The starting design was an antibody Fv modelled against a bacterial NIPSNAP domain-containing protein, where it lay across a helical surface and the C-terminal tail.

Target sequence: MKSVIEIRSYIIKDGKRDEFHRLVSLDSYPLMMKWGIDVVAFGPSVHDENSYVLMRAFTDDAERIASQEKFYGSDDWRNGPRKSIVELIENDTNIVLEVNENTILAIKDNHIGIDSVPIM

Starting design: VH: EVQLVESGGGLVQPGGSLRLSCAASGFTSRLAVMHWVRQAPGKGLEWVAYILLGTSYTDYADSVKGRFTISADTSKNTAYLQMNSLRAEDTAVYYCSRLDLSPRTNTIRDYWGQGTLVTVSS VL: DIQMTQSPSSLSASVGDRVTITCRASQAISYLLAWYQQKPGKAPKLLIYAADSLQSGVPSRFSGSGSGTDFTLTISSLQPEDFATYYCQSRKGSFTFGQGTKVEIK

A model of the two together, with the target as the first chain:
């Protein structure tokens, strides 16, 4: 049962947020799925043109640390999208919260920061 | 319940234009890539273009750059392929395809329409 | 555009055989490769994404491997429903398909 959410906030270099979103959508997200990472939401912030969020869920903080060390240490990541992704980031930070599973499911349903994408 | 339906194919002369439509219904995910993929009679699959929904990000195969334009109209749940300066080698069945990135279901799923035939001939 | 070259162009095999199809990219594409199956008169079906991740609902006899430029699709024990044409697809930048490999009954 997932009880931890990581909220990672990025500041993307000017004019690069659509490219960053493409790389996350097409490159990073499939790779995170391959590695069994529970991606909750990702997308641009509605408040400005440079901010971007990635949310991921874990069973506890120990699993978060282990899972992310395994993923970001992998050749899949380091030889894949890492360079392209990192070079677009101006700054980033994260917050890790204890939440219940219903909160995680609700965020997945509403896609905070990305619900402006039309249904198609 | 989810469905993609292509339309707009037909016979057209070289140098002509045609607009294909891909009507989508039943989809709940907003994170998706729409593709156009074509297949000439008896030949393999050829990727034509994609659009990352919710952005202006598009890309095209070299064979169609400058002649084809992919777009989407969210009010009509429809993607389009505008094809200009058509050539005989553009003759193919044109498929639209949707690749859903769904955090809600922890899935990546592909969906394909039935295809619409475009014939470019004098 | 990235060029994707499949080998062989066609093969004949019997039910129960192990089948291997290779795909080579003209430049490094990391893990960003998909495999598709297409039967006559049907739209393609995604089998594998991210080089080796099996799509939901696809039988476990299908597997993928490789990274960089060299990739392999393996069918461990060919079944009657597996006679089809198989395509690799780059998903790095452009979405270029290989030319296809037709798997026929011997």
């Amino acid at each position: 049962m997932k009880s931890v959410i990581e909220i990672r906030s990025y500041i993307i270099k000017d004019g690069k947020r659509d490219e960053f979103h493409r790389l996350v959508s097409l490159d990073s997200y499939p790779l995170m799925m391959k590695w069994g990472i529970d991606v909750v939401a990702f997308g641009p912030s509605v408040h400005d043109e440079n901010s971007y969020v990635l949310m991921r869920a874990f069973t506890d903080d120990a699993e978060r640390i282990a899972s992310q060390e395994k993923f970001y240490g992998s050749d899949d990541w380091r030889n894949g999208p890492r360079k392209s992704i990192v070079e677009l980031i101006e700054n980033d930070t994260n917050i890790v919260l204890e939440v219940n599973e219903n909160t995680i499911l609700a965020i997945k349903d509403n896609h905070i920061g990305i619900d402006s994408v039309p249904i198609m | 319940e989810v469905q993609l339906v292509e339309s707009g194919g037909g016979l057209v002369q070289p140098g002509g234009s045609l607009r294909l439509s891909c009507a989508a219904s039943g989809f709940t995910s907003r994170l998706a890539v729409m593709h156009w993929v074509r297949q000439a009679p008896g030949k393999g699959l050829e990727w034509v273009a994609y659009i990352l929904l919710g952005t202006s990000y598009t890309d095209y195969a070299d064979s169609v750059k400058g002649r084809f334009t992919i777009s989407a109209d969210t009010s009509k749940n429809t993607a389009y392929l505008q094809m200009n300066s058509l050539r005989a080698e553009d003759t193919a069945v044109y498929y639209c395809s949707r690749l859903d990135l769904s955090p809600r279901t922890n899935t990546i799923r592909d969906y394909w329409g039935q295809g619409t035939l475009v014939t470019v001939s004098s | 555009d990235i060029q994707m070259t499949q080998s062989p162009s066609s093969l004949s095999a019997s039910v129960g055989d192990r089948v291997t199809i290779t795909c080579r990219a003209s430049q490094a594409i990391s893990y960003l490769l998909a495999w598709y199956q297409q039967k006559p008169g049907k739209a393609p079906k995604l089998l594998i994404y991210a080089a080796d991740s099996l799509q939901s609902g696809v039988p476990s006899r299908f597997s993928g491997s490789g990274s960089g430029t060299d990739f392999t699709l393996t069918i461990s024990s060919l079944q009657p429903e597996d006679f089809a044409t198989y395509y690799c697809q780059s998903r790095k930048g452009s979405f270029t398909f290989g030319q296809g490999t037709k798997v026929e009954i011997k």

Binder residues are marked HC (heavy chain) or LC (light chain) and numbered sequentially along each chain, not by an antibody scheme; unmarked residues belong to the target. Every structure, and every gain, loss or lack of change, was computed rather than measured.

CDR-H3 rested on Tyr29, Pro30, Met33 and Val40 and formed a salt bridge with Asp109. CDR-H2 covered Arg22, while CDR-H1 and nearby residues held the tail as far as Met120. The light chain met Leu26, Asp27 and Lys34. This design served as the first lead.

## Trial 1: HC 27 and LC 31

HC p.Phe27Ile replaced a ring that grazed Ile119 and Met120. LC p.Tyr31Leu replaced one that hydrogen-bonded to the Asp27 backbone and lay against target Leu31 and Pro81. The pair was predicted to be harmless but no improvement, and the current lead was kept. HC Ile27 brushed Val117, while LC Leu31 lost the hydrogen bond and settled against target Leu31, Lys34 and Asp76, which may have compensated.

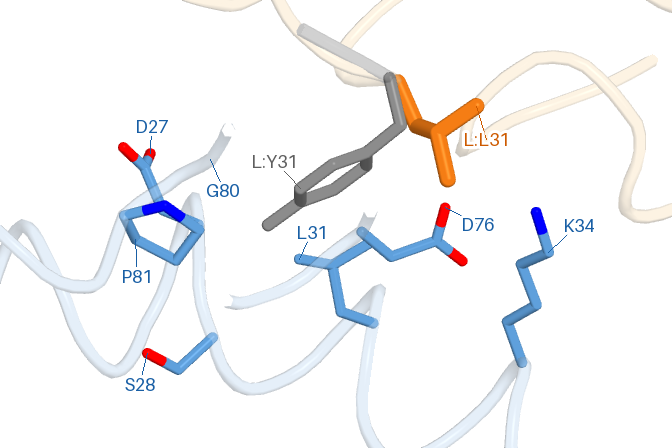
LC p.Tyr31Leu is shown near Asp27, Lys34 and Asp76, with the old side chain gray, the new one orange and target residues blue. These views use one predicted model apiece and draw its polar contacts as dashes; the text follows the consensus of the predictions, so the two can differ.

## Trial 2: HC 98 and LC 31

HC p.Arg98Val and LC p.Tyr31His changed residues that hydrogen-bonded to the backbones of Met120 and Asp27, respectively. Predicted affinity held about level, and neither was adopted. HC Val98 made no lasting target contact, but LC His31 hydrogen-bonded to Asp76, and the HC Leu101 backbone to Tyr29. The new bonds may have offset the lost ones.

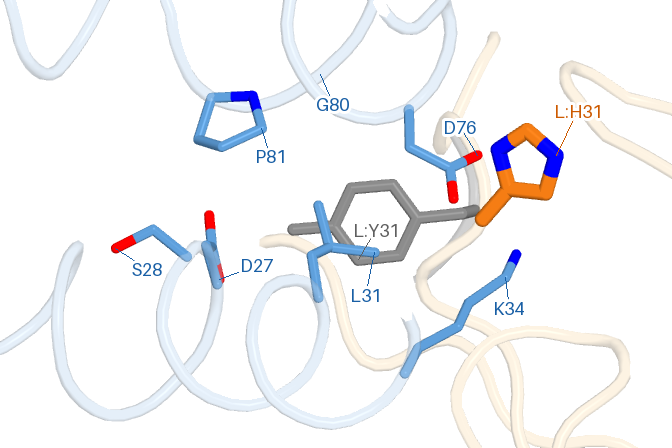
LC p.Tyr31His is shown with Asp27, Asp76 and Pro81.

## Trial 3: HC 52, HC 102 and LC 32

This trial combined HC p.Leu52Ile, HC p.Ser102Thr and LC p.Leu32Phe. HC Leu52 had contacted His21 and Arg22, the HC Ser102 backbone had bonded to Tyr29, and LC Leu32 had touched Asp27. By the model, the variant was far less likely to bind, and it was discarded. It could not be placed reliably on the target, so no contacts explained the loss.

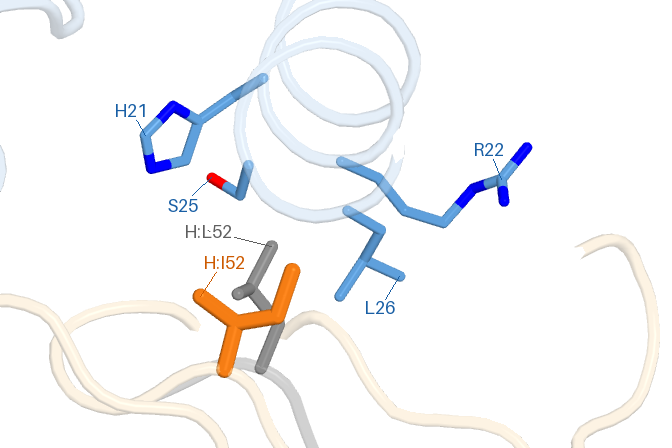
HC p.Leu52Ile is shown with His21, Arg22, Ser25 and Leu26.

## Trial 4: HC 29, HC 56 and LC 31

HC p.Ser29Lys altered a serine with no stable target contact, HC p.Ser56Glu one that skimmed Asp18, and LC p.Tyr31Trp the tyrosine bonded to Asp27. Predicted affinity fell sharply, leaving the current lead in place. No dependable binding arrangement emerged. Repulsion from Asp18 or crowding by tryptophan was plausible, but neither could be established.

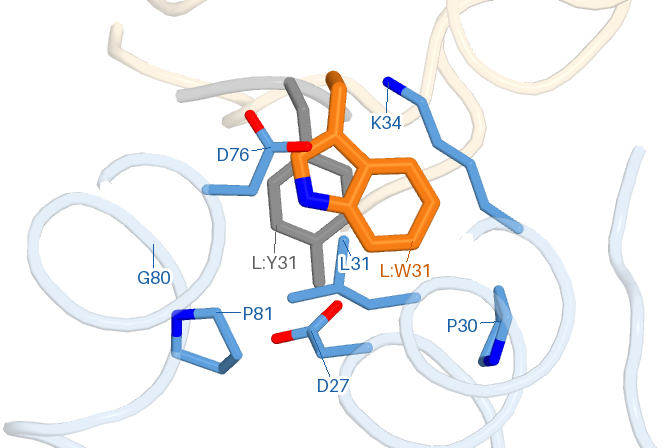
LC p.Tyr31Trp is shown with Asp27, Pro30, Lys34 and Pro81.

## Trial 5: HC 52, HC 57 and LC 93

HC p.Leu52Lys, HC p.Tyr57Phe and LC p.Gly93Pro all bordered Arg22. The leucine had leaned on it, the tyrosine had hydrogen-bonded to it while touching Glu19, and the glycine had just reached it. The set was predicted to be very harmful and was dropped. Its placement was uncertain, although adding a positive charge beside Arg22 while removing the arginine's hydroxyl partner could have contributed.

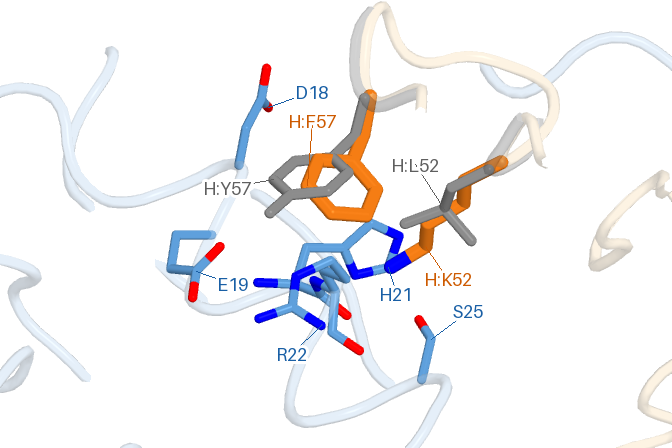
HC p.Leu52Lys and HC p.Tyr57Phe are shown near Glu19, His21 and Arg22, with the variant superimposed on the earlier design's pose.

## Trial 6: LC 31 and LC 52

LC p.Tyr31Lys replaced the hydrogen-bond partner of Asp27, and LC p.Asp52Leu the salt-bridge partner of Lys34. Predicted affinity fell, so the current lead stood. LC Lys31 paired with Asp76 but also sat close to Lys34, which LC Leu52 touched without neutralizing. The unbalanced positive charge probably outweighed the new salt bridge.

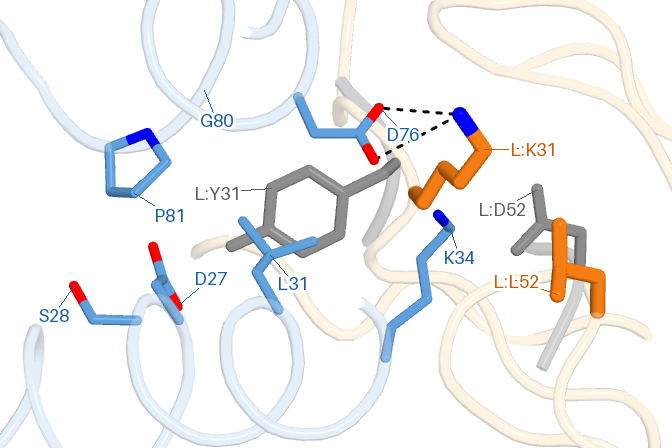
LC p.Tyr31Lys and LC p.Asp52Leu are shown with Asp27, Lys34 and Asp76.

## Trial 7: HC 34 and HC 103

HC p.Met34Phe changed a residue resting on Met120, and HC p.Pro103Ile one resting on Tyr29 and Val40. Together they were predicted to be helpful, and the variant became the current lead. HC Phe34 kept Met120, while HC Ile103 retained both partners and added Phe42. Nearby, HC Leu31 and HC Asn106 engaged Tyr29. Fuller coverage of nonpolar surface was a likely reason, though neither mutation could be credited alone.

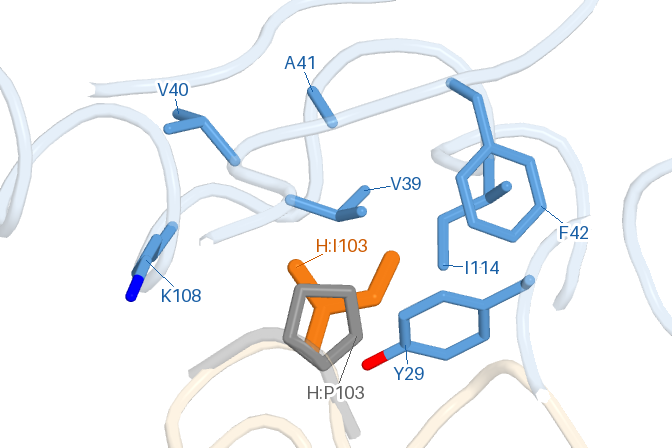
HC p.Pro103Ile is shown with Tyr29, Val40 and Phe42.

## Trial 8: HC 56, HC 102 and HC 108

The mutations were HC p.Ser56Thr, at a glancing contact with Asp18; HC p.Ser102Ile, where the backbone bonded to Tyr29; and HC p.Ile108Leu, over Pro30 and Met33. Predicted affinity rose, and all three were carried forward. Their own contacts did not explain this: HC Thr56 and HC Ile102 only grazed the target, and HC Leu108 kept just Met33. CDR-H3 may have settled better overall, since neighboring residues gained Ser25, Leu105 and Lys108.

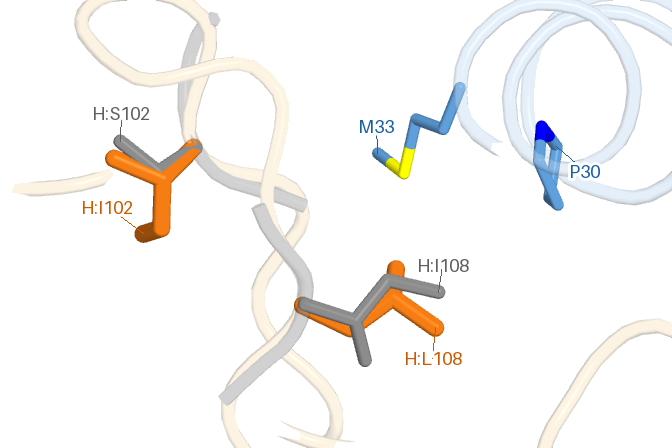
HC p.Ile108Leu and HC p.Ser102Ile are shown with Pro30 and Met33.

## Trial 9: HC 101 and LC 53

HC p.Leu101Phe replaced a leucine lying against Ser25 and Tyr29, and LC p.Ser53Thr a serine at the edge of Lys34. The model rated this variant more likely to bind, making it the current lead. HC Phe101 lay against Leu26 and Tyr29, whereas LC Thr53 remained peripheral. An aromatic ring plausibly suited that nonpolar patch, although its effect was not isolated.

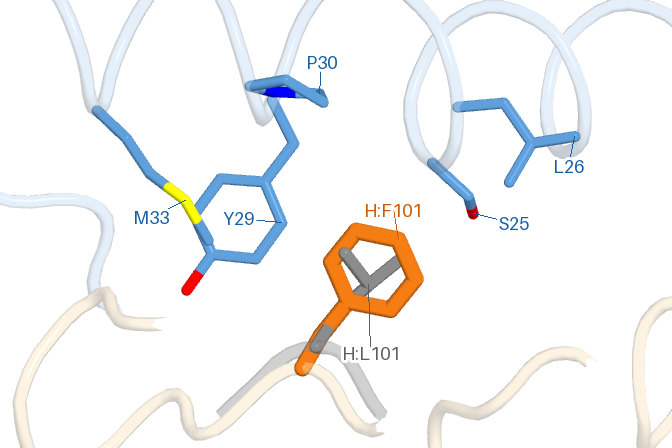
HC p.Leu101Phe is shown with Ser25, Leu26 and Tyr29.

## Trial 10: LC 92 and LC 93

LC p.Lys92Gln and LC p.Gly93Asn altered CDR-L3 residues that had no persistent target contact. Predicted affinity was essentially unchanged, and the pair was not retained. The new side chains only brushed Asp27 and Arg22, respectively. Added packing, including HC Phe101 against Met33, may have balanced the hydrogen bonds lost by HC Tyr57 and LC Tyr31.

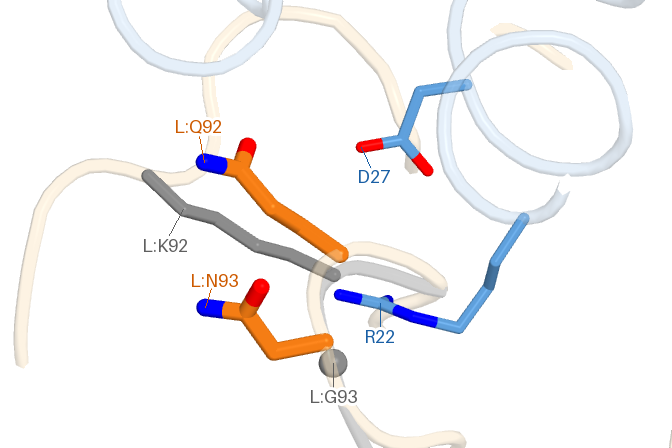
LC p.Gly93Asn and LC p.Lys92Gln are shown with Arg22 and Asp27.

## Trial 11: HC 101, LC 55 and LC 92

HC p.Phe101Leu removed the ring on Leu26 and Tyr29, while LC p.Gln55Leu and LC p.Lys92Gln changed residues without stable target contacts. The combination was predicted to be harmful and was set aside. HC Leu101 touched Tyr29 and Met33 but not Leu26, and both new LC residues stayed unengaged. Losing the ring may have mattered, as may the loss of the bond between LC Tyr31 and Asp27.

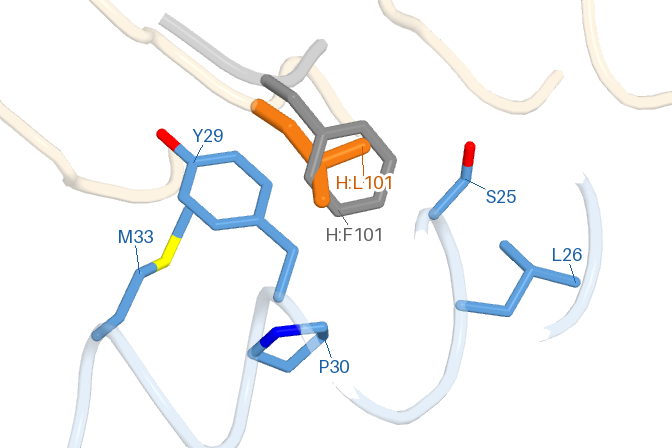
HC p.Phe101Leu is shown with Leu26, Tyr29 and Met33.

## Trial 12: HC 31 and HC 103

HC p.Leu31Met changed a contact with Tyr29 and Phe42, and HC p.Ile103Val a contact with Tyr29, Val40 and Lys108. Binding became less likely by the model, and the current lead remained. HC Met31 kept Phe42, and HC Val103 kept Val40 and Lys108 while adding Ile112. Both lost Tyr29, as did the packing from HC Asn106, suggesting that enclosing this ring was important.

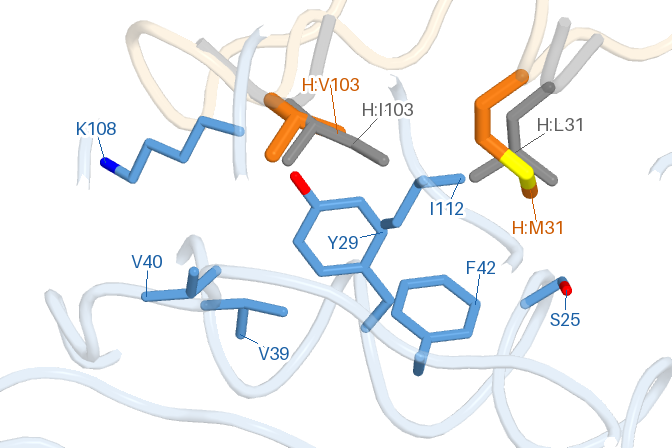
HC p.Ile103Val and HC p.Leu31Met are shown with Tyr29, Val40, Phe42 and Ile112.

## Trial 13: HC 102 and LC 31

HC p.Ile102Leu altered a marginal contact with Tyr29. LC p.Tyr31Glu replaced the ring that bonded to Asp27 and touched target Leu31, Asp76 and Pro81. The pair lowered predicted affinity and was rejected. HC Leu102 stayed marginal, while LC Glu31 formed a salt bridge with Lys34 but approached Asp76. This mirrored trial 6: either charge at LC 31 apparently met repulsion along with attraction.

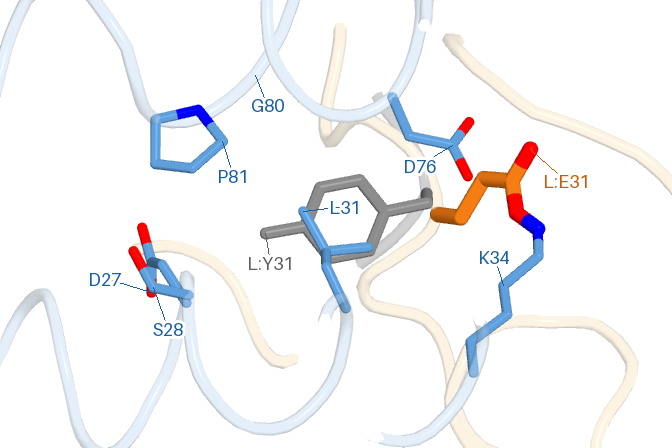
LC p.Tyr31Glu is shown with Asp27, Lys34 and Asp76.

## Trial 14: HC 101 and HC 102

HC p.Phe101Asp replaced the ring against Leu26 and Tyr29, and HC p.Ile102Lys its neighbor, which skimmed Tyr29. Predicted affinity fell steeply, and neither was kept. HC Asp101 touched and hydrogen-bonded to Tyr29 but lost Leu26, HC Lys102 found no stable partner, and HC Ile103 came off Tyr29. The new bond probably could not repay the lost packing and the cost of drawing a charge out of water.

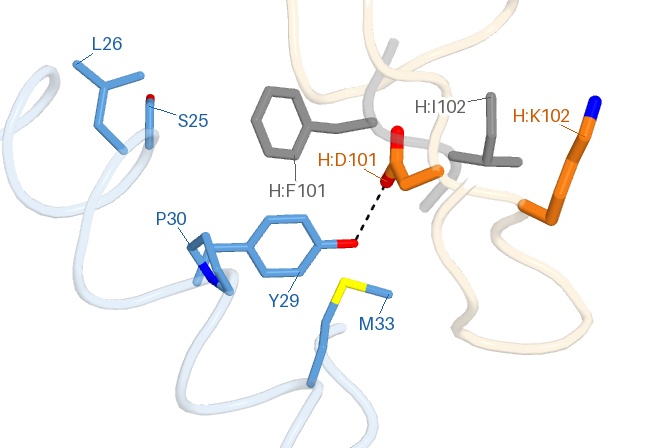
HC p.Phe101Asp and HC p.Ile102Lys are shown with Leu26, Tyr29 and Pro30.

## Trial 15: HC 32, HC 101 and LC 53

HC p.Ala32Ser changed a residue without steady target contact. It accompanied two reversions, HC p.Phe101Leu at Leu26 and Tyr29 and LC p.Thr53Ser at the fringe of Lys34. The set was predicted to be strongly harmful and was not adopted. HC Leu101 held only Tyr29, neither serine gained contacts, and hydrogen bonds to Arg22 and Lys108 disappeared. The loss appeared larger than the gain in trial 9, so HC Ser32 may have added an indirect cost.

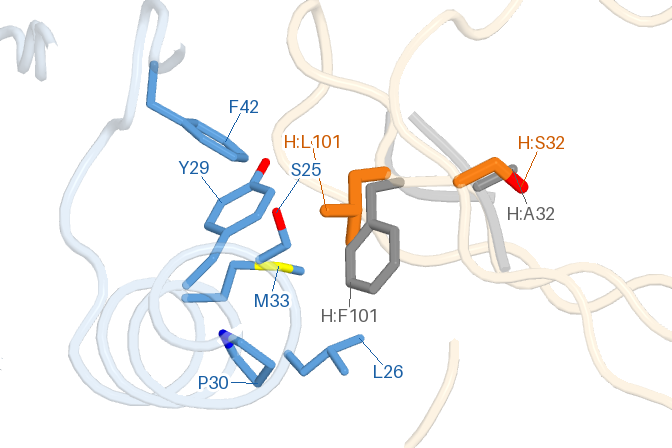
HC p.Phe101Leu and HC p.Ala32Ser are shown with Leu26, Tyr29 and Phe42.

## The final design and the target's preferences

The best design was the lead from trial 9, with a confidently modelled interface and predicted affinity far above that of the start. It carried HC p.Met34Phe, p.Ser56Thr, p.Leu101Phe, p.Ser102Ile, p.Pro103Ile and p.Ile108Leu, together with LC p.Ser53Thr.

Final design: VH: EVQLVESGGGLVQPGGSLRLSCAASGFTSRLAVFHWVRQAPGKGLEWVAYILLGTTYTDYADSVKGRFTISADTSKNTAYLQMNSLRAEDTAVYYCSRLDFIIRTNTLRDYWGQGTLVTVSS VL: DIQMTQSPSSLSASVGDRVTITCRASQAISYLLAWYQQKPGKAPKLLIYAADTLQSGVPSRFSGSGSGTDFTLTISSLQPEDFATYYCQSRKGSFTFGQGTKVEIK

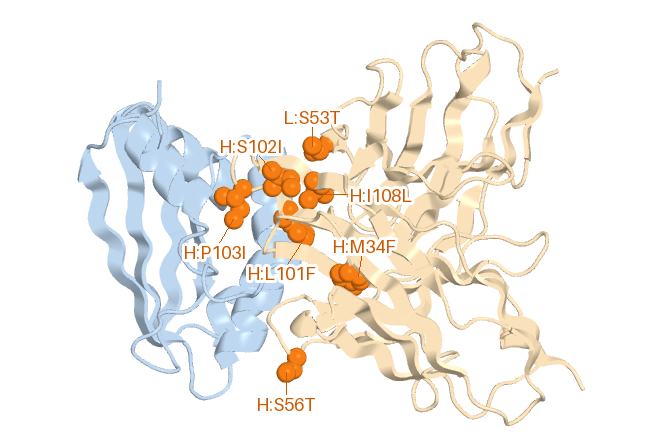
The final complex is shown with the target pale blue, the binder pale orange and side chains that differ from the start as orange spheres.

The predictions favored a nonpolar enclosure of Tyr29: an aromatic ring at HC 101 that also reached Leu26, isoleucine at HC 103 over Val40, and leucine at HC 31 beside Phe42. HC Leu108 covered Met33, while HC Phe34 and HC Leu53 held Met120. Around this core, the favored design kept polar links from HC Tyr57 to Arg22, HC Arg104 to Asp109, HC Asn106 to Tyr29 and Asp38, HC Arg30 to the tail backbone, and LC Asp52 to Lys34. At LC 31, tyrosine, leucine and histidine all appeared acceptable.

The predictions disfavored charge at LC 31 or HC 101–102, smaller side chains at HC 101 or HC 103, and disturbance of the CDR-H2 contacts around Arg22. Because mutations were always tried in groups, each of these positional preferences remained an inference.